# Side-chain swaps in an antibody against FliT

The target is the flagellar protein FliT from Dickeya chrysanthemi: MENLSPLLIEYQGLLKLIRNIKAMALNGLWDDVVEQEIVYIQSIERISQINVPANIPSTVQLQFRQLLQDILDTESQVKELLQNRMQELAVLIQQSQNQKSINNTYAEFSDDILPGKPQP

The starting binder is an antibody Fv: VH: QVQLVQSGAEVKKPGASVKVSCKASGYLFLPSAINWVRQAPRQGLEWMGMIILFDGSTRYAQKFKDRVTMTRDTSTSTVYMELSSLRSEDTAVYYCARMIIFLGVPAGLSYWGQGTLVTVSS VL: DIVMTQTPLSLSVTPGQPASISCRSSESLLGSGGLYSLYWYLHKPGQPPQLLIYLASRRYSGVPDRFSGSGSGTDFTLKISRVEAEDVGVYYCMQGLQYPLTFGGGTKVEIK

Structure prediction before any mutation:
Amino acid sequence: MENLSPLLIEYQGLLKLIRNIKAMALNGLWDDVVEQEIVYIQSIERISQINVPANIPSTVQLQFRQLLQDILDTESQVKELLQNRMQELAVLIQQSQNQKSINNTYAEFSDDILPGKPQP
Amino acid sequence: QVQLVQSGAEVKKPGASVKVSCKASGYLFLPSAINWVRQAPRQGLEWMGMIILFDGSTRYAQKFKDRVTMTRDTSTSTVYMELSSLRSEDTAVYYCARMIIFLGVPAGLSYWGQGTLVTVSS
Amino acid sequence: DIVMTQTPLSLSVTPGQPASISCRSSESLLGSGGLYSLYWYLHKPGQPPQLLIYLASRRYSGVPDRFSGSGSGTDFTLKISRVEAEDVGVYYCMQGLQYPLTFGGGTKVEIK
Repeated sequence: MENLSPLLIEYQGLLKLIRNIKAMALNGLWDDVVEQEIVYIQSIERISQINVPANIPSTVQLQFRQLLQDILDTESQVKELLQNRMQELAVLIQQSQNQKSINNTYAEFSDDILPGKPQP
Repeated sequence: QVQLVQSGAEVKKPGASVKVSCKASGYLFLPSAINWVRQAPRQGLEWMGMIILFDGSTRYAQKFKDRVTMTRDTSTSTVYMELSSLRSEDTAVYYCARMIIFLGVPAGLSYWGQGTLVTVSS
Repeated sequence: DIVMTQTPLSLSVTPGQPASISCRSSESLLGSGGLYSLYWYLHKPGQPPQLLIYLASRRYSGVPDRFSGSGSGTDFTLKISRVEAEDVGVYYCMQGLQYPLTFGGGTKVEIK
């Protein structure tokens, strides 16, 4: 029976990485999130190259399954944070466009003769 | 270490079906997908669909949706792609390829099988 | 579907000289995680395709550093700083942002 401790350590490291990404997303550190997503993807590719023996004890399989479930749950939370961020940006873009329109309207009332221009 | 091994070449008549296997050892503990990509003679690469090894869920390109079925056998770590109602334009080399998906950002098709030639002739 | 357009269709390169391949997408390939979902493959005769570059600019494990990827938005480039005989084959870009995954038409690289 091969020693599976190195593989277990890799999965625990992966969980730490995705939890760090979650923390960065919660704190609005979006550039750091992008950098760590690359590290996370590279870690998954590296782990995927590790040979998995055919006869893994059921207790060890349960450990890995629980780790995987924690990883996937955390990924789901990060995905939600990223989706909420995208919705927030979409709202901000629309509000900027609406403010431009409002400013043009006020400029037209002030000048009456001139075509409206965006005003600060 | 990680290998994708495909079944051998096949010759089929129009209207028949073909089922290509892809043995994908080493992926039991990761959420990964096996994709099928084909290349017809003198043409480029064409994505057909994928199957996720963990839960068996599938996604097919619209072009193949009515004719393709992808399945898995977890006991043998084998994925199957079945293409029905074959036509001469389905003559191609069919590849299986591994993809890891994270938050909608794939790591690309990092491992490829050796390819399976399927010839459809009348 | 996202259309991927590669240029040129073919290159004939003297060994040791640089090569550059362009890939343009019909839509931005920027994902919600801030990464470009653009990939480069080399398909050598008699072999399956092999991944060279992932996420637009990152070299896959074991890929020589003479290969580099760059670009953003809809415009991406693969460069080979010094072409070697083993680099002969057809190069494909692929987008992974939306299903179906779609490939460029390919660029055949040959040695003069």

The site is largely helical. Heavy-chain Phe29, Pro31 and Phe54 cover a mostly hydrophobic surface around target Tyr11, Phe64 and Leu68, while heavy-chain Phe102 and Leu103 reach the helices bearing target Tyr40 and Glu75. Target Glu45 and Gln49 offer hydrogen bonds. Numbering runs sequentially along each chain.

All structures and binding changes here are computed, and none has been confirmed by measurement.

## Heavy-chain Ser110 to Asn

Asn at this CDR-H3 position is predicted to be harmless but no help, so the starting design stays. Ser110 hydrogen-bonds to target Glu45, whereas Asn only grazes target Ser48 in a shifted pose. That bond appears dispensable.

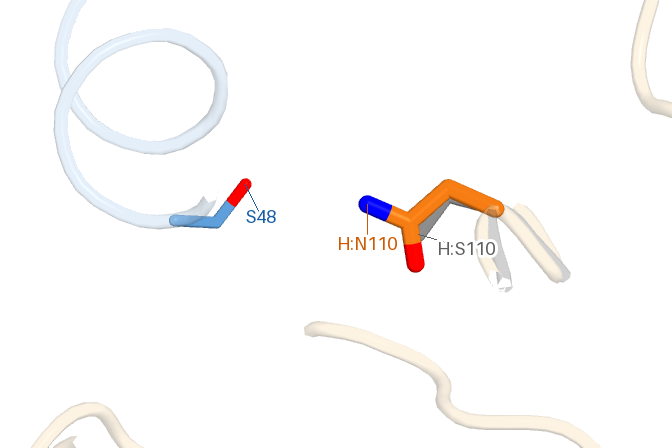
Heavy-chain Ser110 to Asn near target Ser48, with the old side chain gray, the new one orange and the target blue. Here and below, any dashes link polar atoms that lie close in one sampled model; the discussion ignores those that don't recur across predictions.

## Heavy-chain Ser32 to Tyr and Ser110 to Asp

This mutant outperforms the start in silico and becomes the best design so far. In CDR-H1, Tyr32 reaches target Ser48, where the smaller Ser had no steady partner. Asp110 gives up the bond to target Glu45. The pose shifts, pairing the backbones of heavy-chain Gly26 and target Val52. Neither swap can take sole credit.

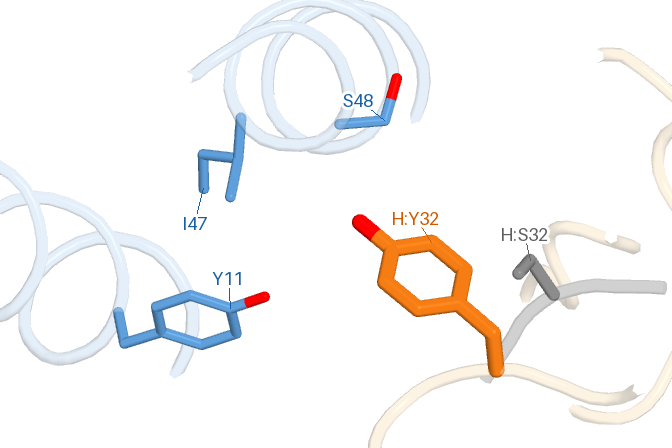
Heavy-chain Ser32 to Tyr, with target Tyr11, Ile47 and Ser48.

## Heavy-chain Asp110 to Ser and light-chain Gly34 to Ser

The calculation disfavors the two serines, and both are dropped. Heavy-chain position 110 trades faint contact with target Ser48 and Gln49 for faint contact with Glu45, while light-chain Ser34 newly brushes target Val34. The binder moves and loses its backbone bond to target Val52, but these contacts give no clear cause.

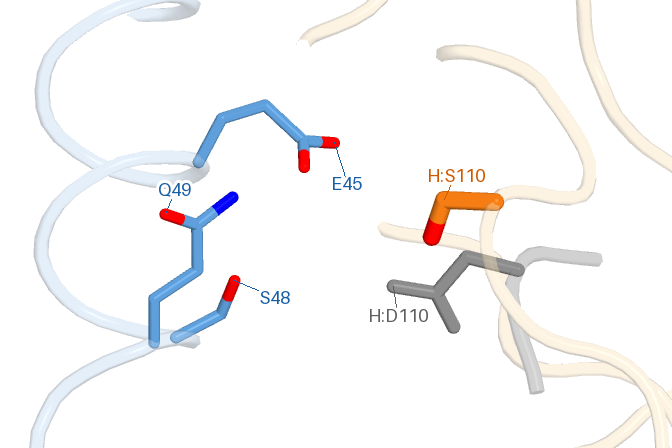
Heavy-chain Asp110 to Ser, with target Glu45, Ser48 and Gln49.

## Heavy-chain Ala107 to Leu

Leu here is predicted to be helpful and is carried forward. Ala made no steady contact, but the longer side chain rests against target Ile44 and Glu45. As the pose adjusts, heavy-chain Ile101 meets target Leu72, and heavy-chain Phe102 meets target Tyr11 and Leu14. CDR-H3 plausibly buries more hydrophobic surface.

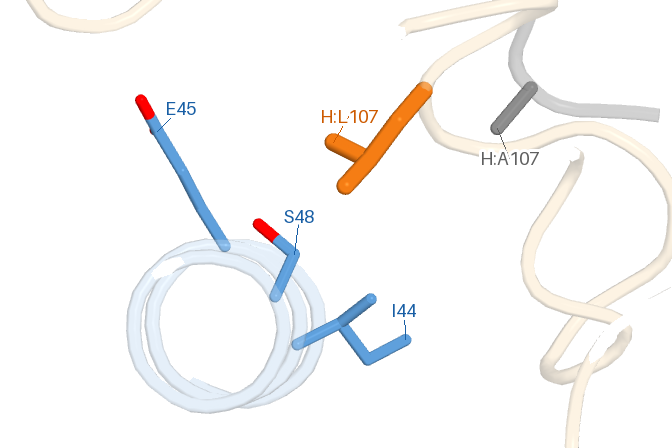
Heavy-chain Ala107 to Leu, with target Ile44, Glu45 and Ser48.

## Heavy-chain Gly26 to Leu

The calculation is indifferent to this swap, so Gly stays. Its backbone bond to target Val52 disappears, and Leu finds no steady partner. Neighboring heavy-chain Tyr27 instead engages the target loop at Val52, Pro53 and Asn55, which may compensate.

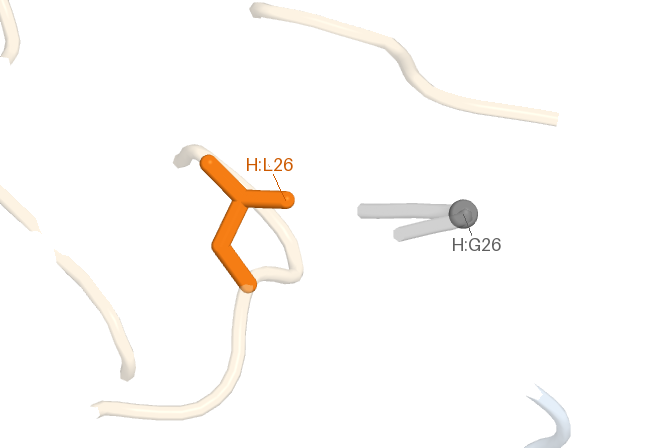
Heavy-chain Gly26 to Leu, with no target residue close enough to draw.

## Heavy-chain Tyr27 to Phe and light-chain Arg58 to Ile

Together these swaps underperform the best design so far in silico. Heavy-chain position 27 loses its hydroxyl and a faint contact with target Ile50. Light-chain position 58 loses its charge and a faint contact with target Ile38. The pose shifts, and such marginal contacts do not explain the result.

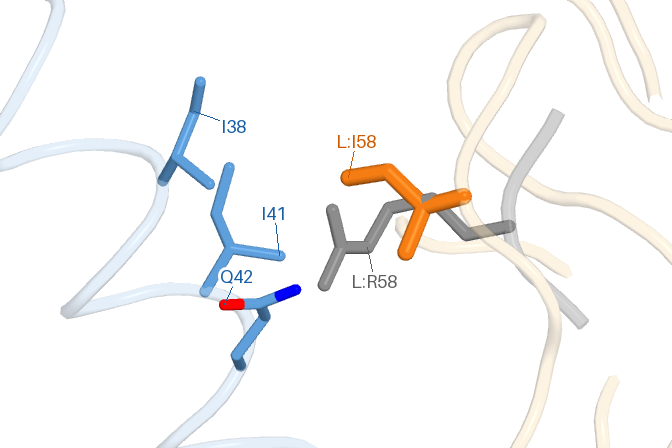
Light-chain Arg58 to Ile, with target Ile38, Ile41 and Gln42.

## Light-chain Ser32 to Ile and Leu55 to Trp

The bulkier pair is predicted to be harmful and is set aside. Unlike Ser, Ile32 lies against target Leu82, Gln83, Met86 and Ile113. Trp55 keeps Leu's contact with target Ile41 and adds Pro115. However, heavy-chain Ile100 and Ile101 leave target Ile44 and Leu72, so the added packing may come at the expense of the heavy chain's fit.

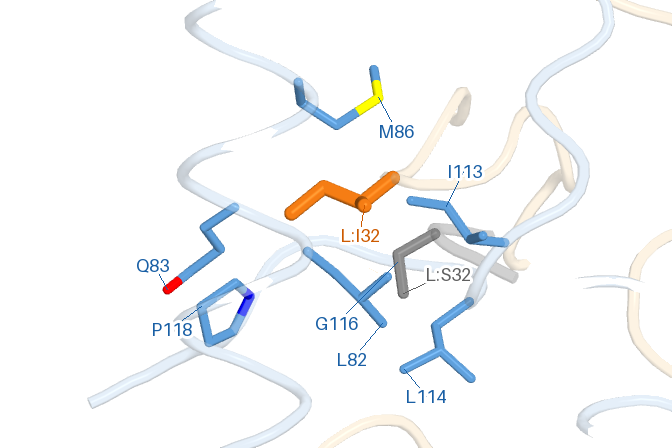
Light-chain Ser32 to Ile, with target residues including Leu82, Gln83, Met86 and Ile113.

## Heavy-chain Leu28 to Asn and Tyr32 to Ile

This mutant is strongly disfavored by the calculation. Leu28 sat against target Leu7, Tyr11 and Phe64, whereas polar Asn forms hydrogen bonds with target Tyr11, Ile47 and Ser48. Ile32 loses Tyr's light touch on target Ser48, and heavy-chain Pro31 leaves target Tyr11 and Leu68. The new bonds apparently cannot repay this wider disturbance of CDR-H1.

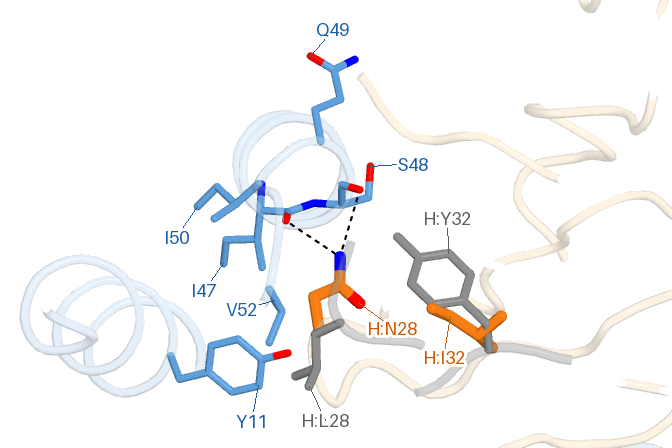
Heavy-chain Leu28 to Asn and Tyr32 to Ile, with target residues including Tyr11, Ile47 and Ser48.

## Heavy-chain Gly26 to Met and Phe102 to Ile

In silico, this pair ties with the best design so far and is not kept. Met26 exchanges the backbone bond to target Val52 for contact with Asn51. Ile102 retains target Ile44 and Glu75 and adds Tyr40, but loses Phe's reach to Tyr11, Leu14 and Leu68. A smaller hydrophobic residue may suffice, or the swaps may offset each other.

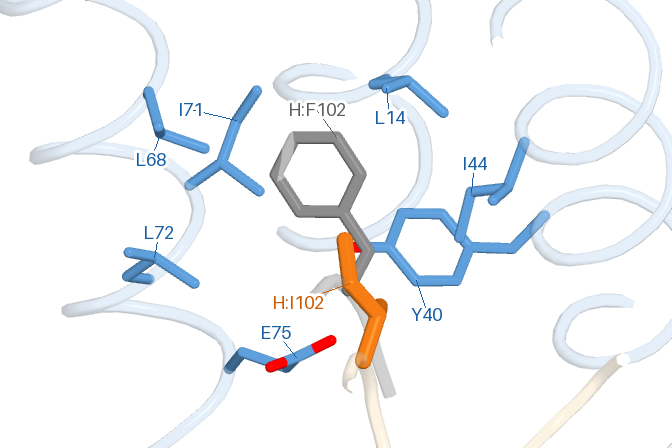
Heavy-chain Phe102 to Ile, with target residues including Tyr40, Ile44 and Glu75.

## Heavy-chain Pro31 to Ala and Val105 to Asp

The calculation slightly favors this mutant, making it the best design so far. Ala31 keeps Pro's contact with target Leu68 but loses Tyr11. Where Val had no steady partner, Asp105 forms a salt bridge with target Lys79. Charge pairing could explain the small gain, though neither swap is tested alone.

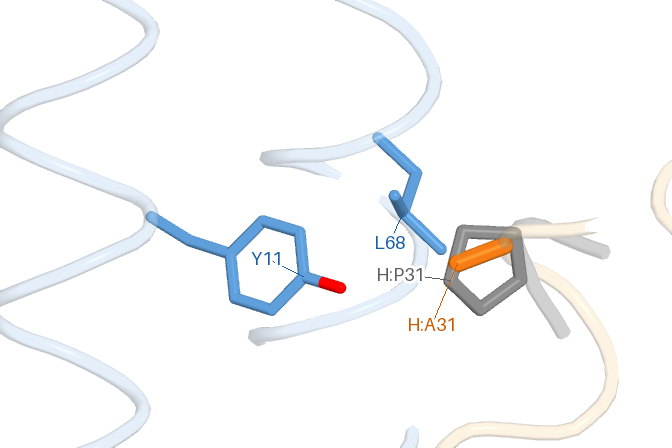
Heavy-chain Pro31 to Ala, with target Tyr11 and Leu68.

## Heavy-chain Asp110 to Ser and light-chain Tyr60 to Phe

The combination is predicted to be harmful. Light-chain Phe60 still leans on target Glu45 but lacks the hydroxyl to bond with target Gln49. Heavy-chain Ser110 loses Asp's glancing contacts with target Ser48 and Gln49. The missing hydrogen bond is a plausible cost, but either swap could contribute.

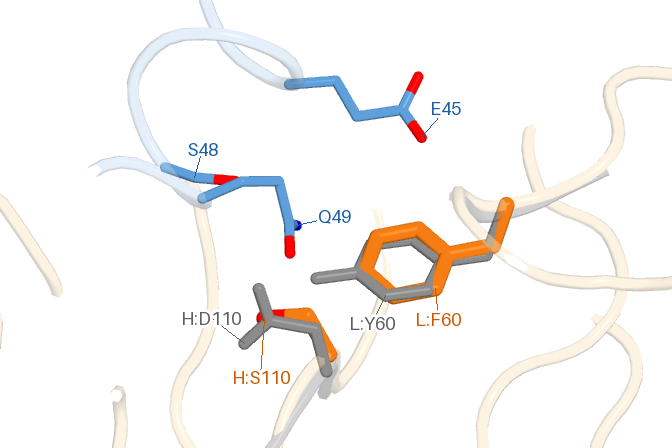
Light-chain Tyr60 to Phe and heavy-chain Asp110 to Ser, with target Glu45, Ser48 and Gln49.

## Heavy-chain Leu28 to Tyr

Tyr is predicted to be harmless, with no gain, so Leu remains. The ring preserves contact with target Tyr11 and Phe64, adds Leu68 and hydrogen-bonds to the backbone of target Arg65. This patch seems to accept either large side chain.

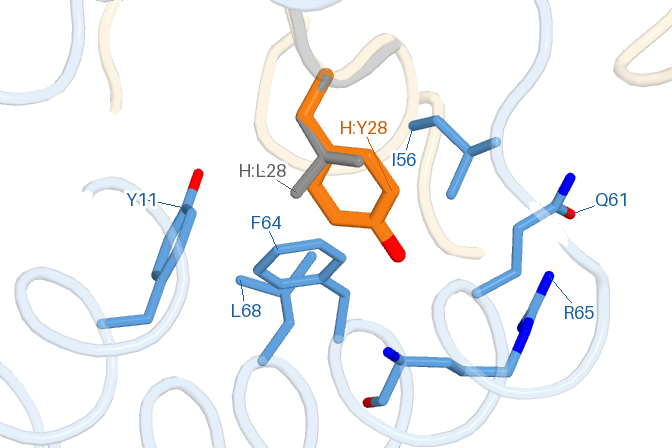
Heavy-chain Leu28 to Tyr, with target residues including Tyr11, Phe64, Arg65 and Leu68.

## Heavy-chain Gly26 to Leu and Phe102 to Trp

This mutant underperforms by a wide margin in silico. Leu26 replaces the backbone bond to target Val52 with packing along Gln49, Ile50 and Asn51. Trp102 gains target Ile18 and Glu75 but loses Ile44. Because Leu26 alone was neutral in an earlier design, suspicion falls on the bulkier ring or on the combination.

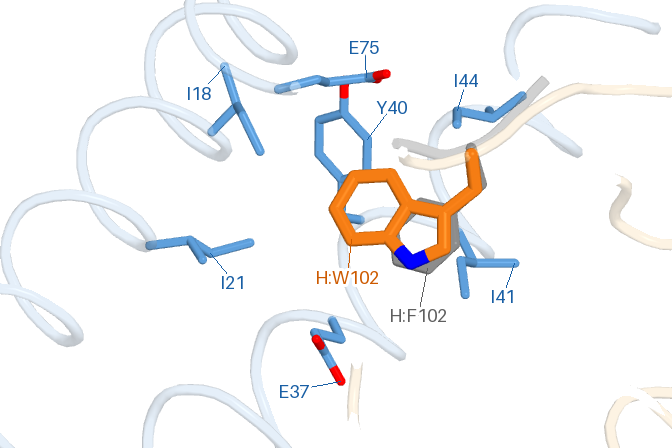
Heavy-chain Phe102 to Trp, with target residues including Ile18, Tyr40, Ile44 and Glu75.

## Heavy-chain Phe54 to Tyr

The calculation neither favors nor disfavors Tyr, and Phe stays. Both CDR-H2 rings cover target Arg65, Leu68, Gln69 and Leu72. Tyr adds hydrogen bonds to target Arg65 and Gln69, which may merely replace bonds to water.

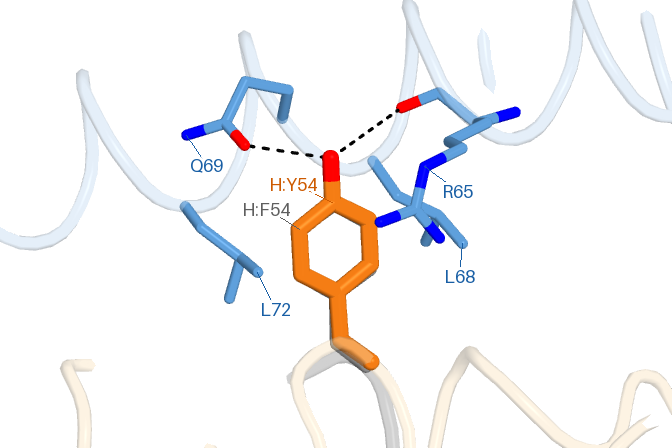
Heavy-chain Phe54 to Tyr, with target Arg65, Leu68, Gln69 and Leu72.

## Heavy-chain Asp105 to Gln and light-chain Tyr60 to Ile

These swaps are disfavored by the calculation. Uncharged heavy-chain Gln105 gives up the salt bridge to target Lys79 and meets target Lys117 and Pro118 instead. Light-chain Ile60 loses Tyr's hold on target Glu45 and Gln49. Either loss could account for the decline.

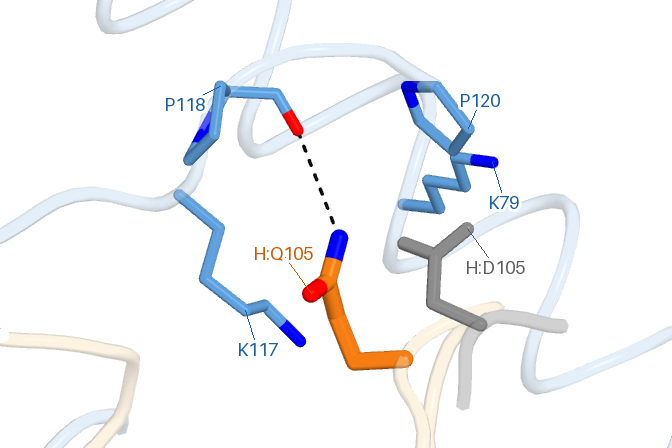
Heavy-chain Asp105 to Gln, with target Lys79, Lys117, Pro118 and Pro120.

## Heavy-chain Arg98 to Leu

Leu at the base of CDR-H3 is predicted to be very harmful. Arg hydrogen-bonds to the backbone of target Ser48, while the shorter, nonpolar Leu makes no steady contact. Heavy-chain Leu28, Tyr32 and Phe102 also lose packing, suggesting that Arg helps position the surrounding loops.

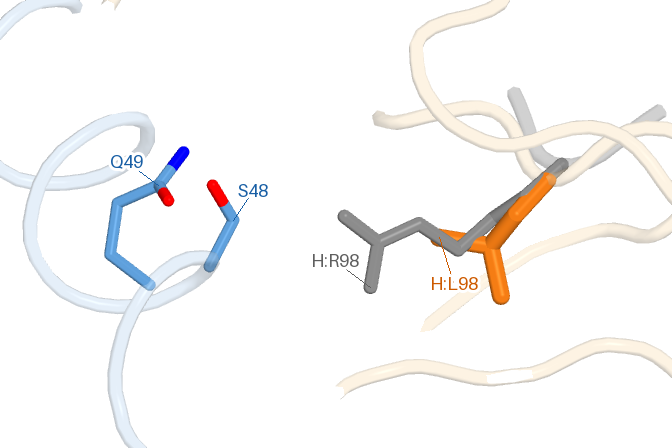
Heavy-chain Arg98 to Leu, with target Ser48 and Gln49.

## What FliT wants from a binder

The best design overall carries heavy-chain Pro31 to Ala, Ser32 to Tyr, Val105 to Asp, Ala107 to Leu and Ser110 to Asp. It far outperforms the start in silico, and its interface is confidently predicted.

Its sequence is: VH: QVQLVQSGAEVKKPGASVKVSCKASGYLFLAYAINWVRQAPRQGLEWMGMIILFDGSTRYAQKFKDRVTMTRDTSTSTVYMELSSLRSEDTAVYYCARMIIFLGDPLGLDYWGQGTLVTVSS VL: DIVMTQTPLSLSVTPGQPASISCRSSESLLGSGGLYSLYWYLHKPGQPPQLLIYLASRRYSGVPDRFSGSGSGTDFTLKISRVEAEDVGVYYCMQGLQYPLTFGGGTKVEIK

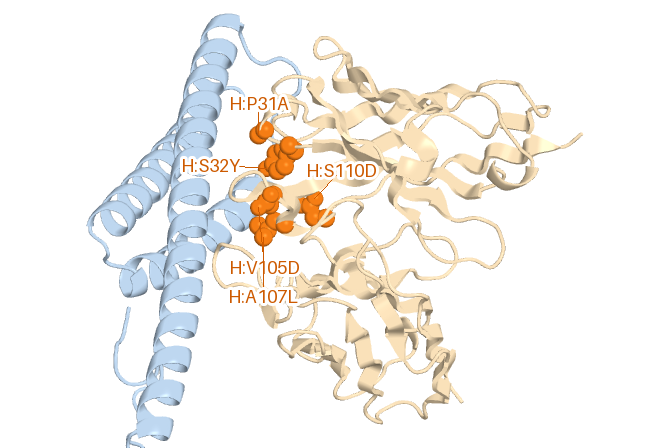
The whole complex, with the target pale blue, the binder pale orange and side chains that differ from the start as orange spheres.

The predictions favor hydrophobic cover for the target's helices: Leu or Tyr at heavy-chain 28, Phe or Tyr at 54, and Phe at 102. Heavy-chain Leu107 is the only swap favored on its own, although its direct contacts do not persist in the final model.

They also favor well-placed polar partners. The clearest is heavy-chain Arg98 at the backbone of target Ser48. Paired swaps support heavy-chain Asp105 opposite target Lys79, light-chain Tyr60 at target Glu45 and Gln49, and heavy-chain Tyr32 and Asp110 near target Ser48.

The calculations argue against replacing heavy-chain Arg98 with Leu, enlarging light-chain 32 and 55 together, and combining heavy-chain Asn28 with Ile32 or Leu26 with Trp102. Extra contacts alone do not ensure better predicted binding, so judge each swap by what it displaces as well as what it adds.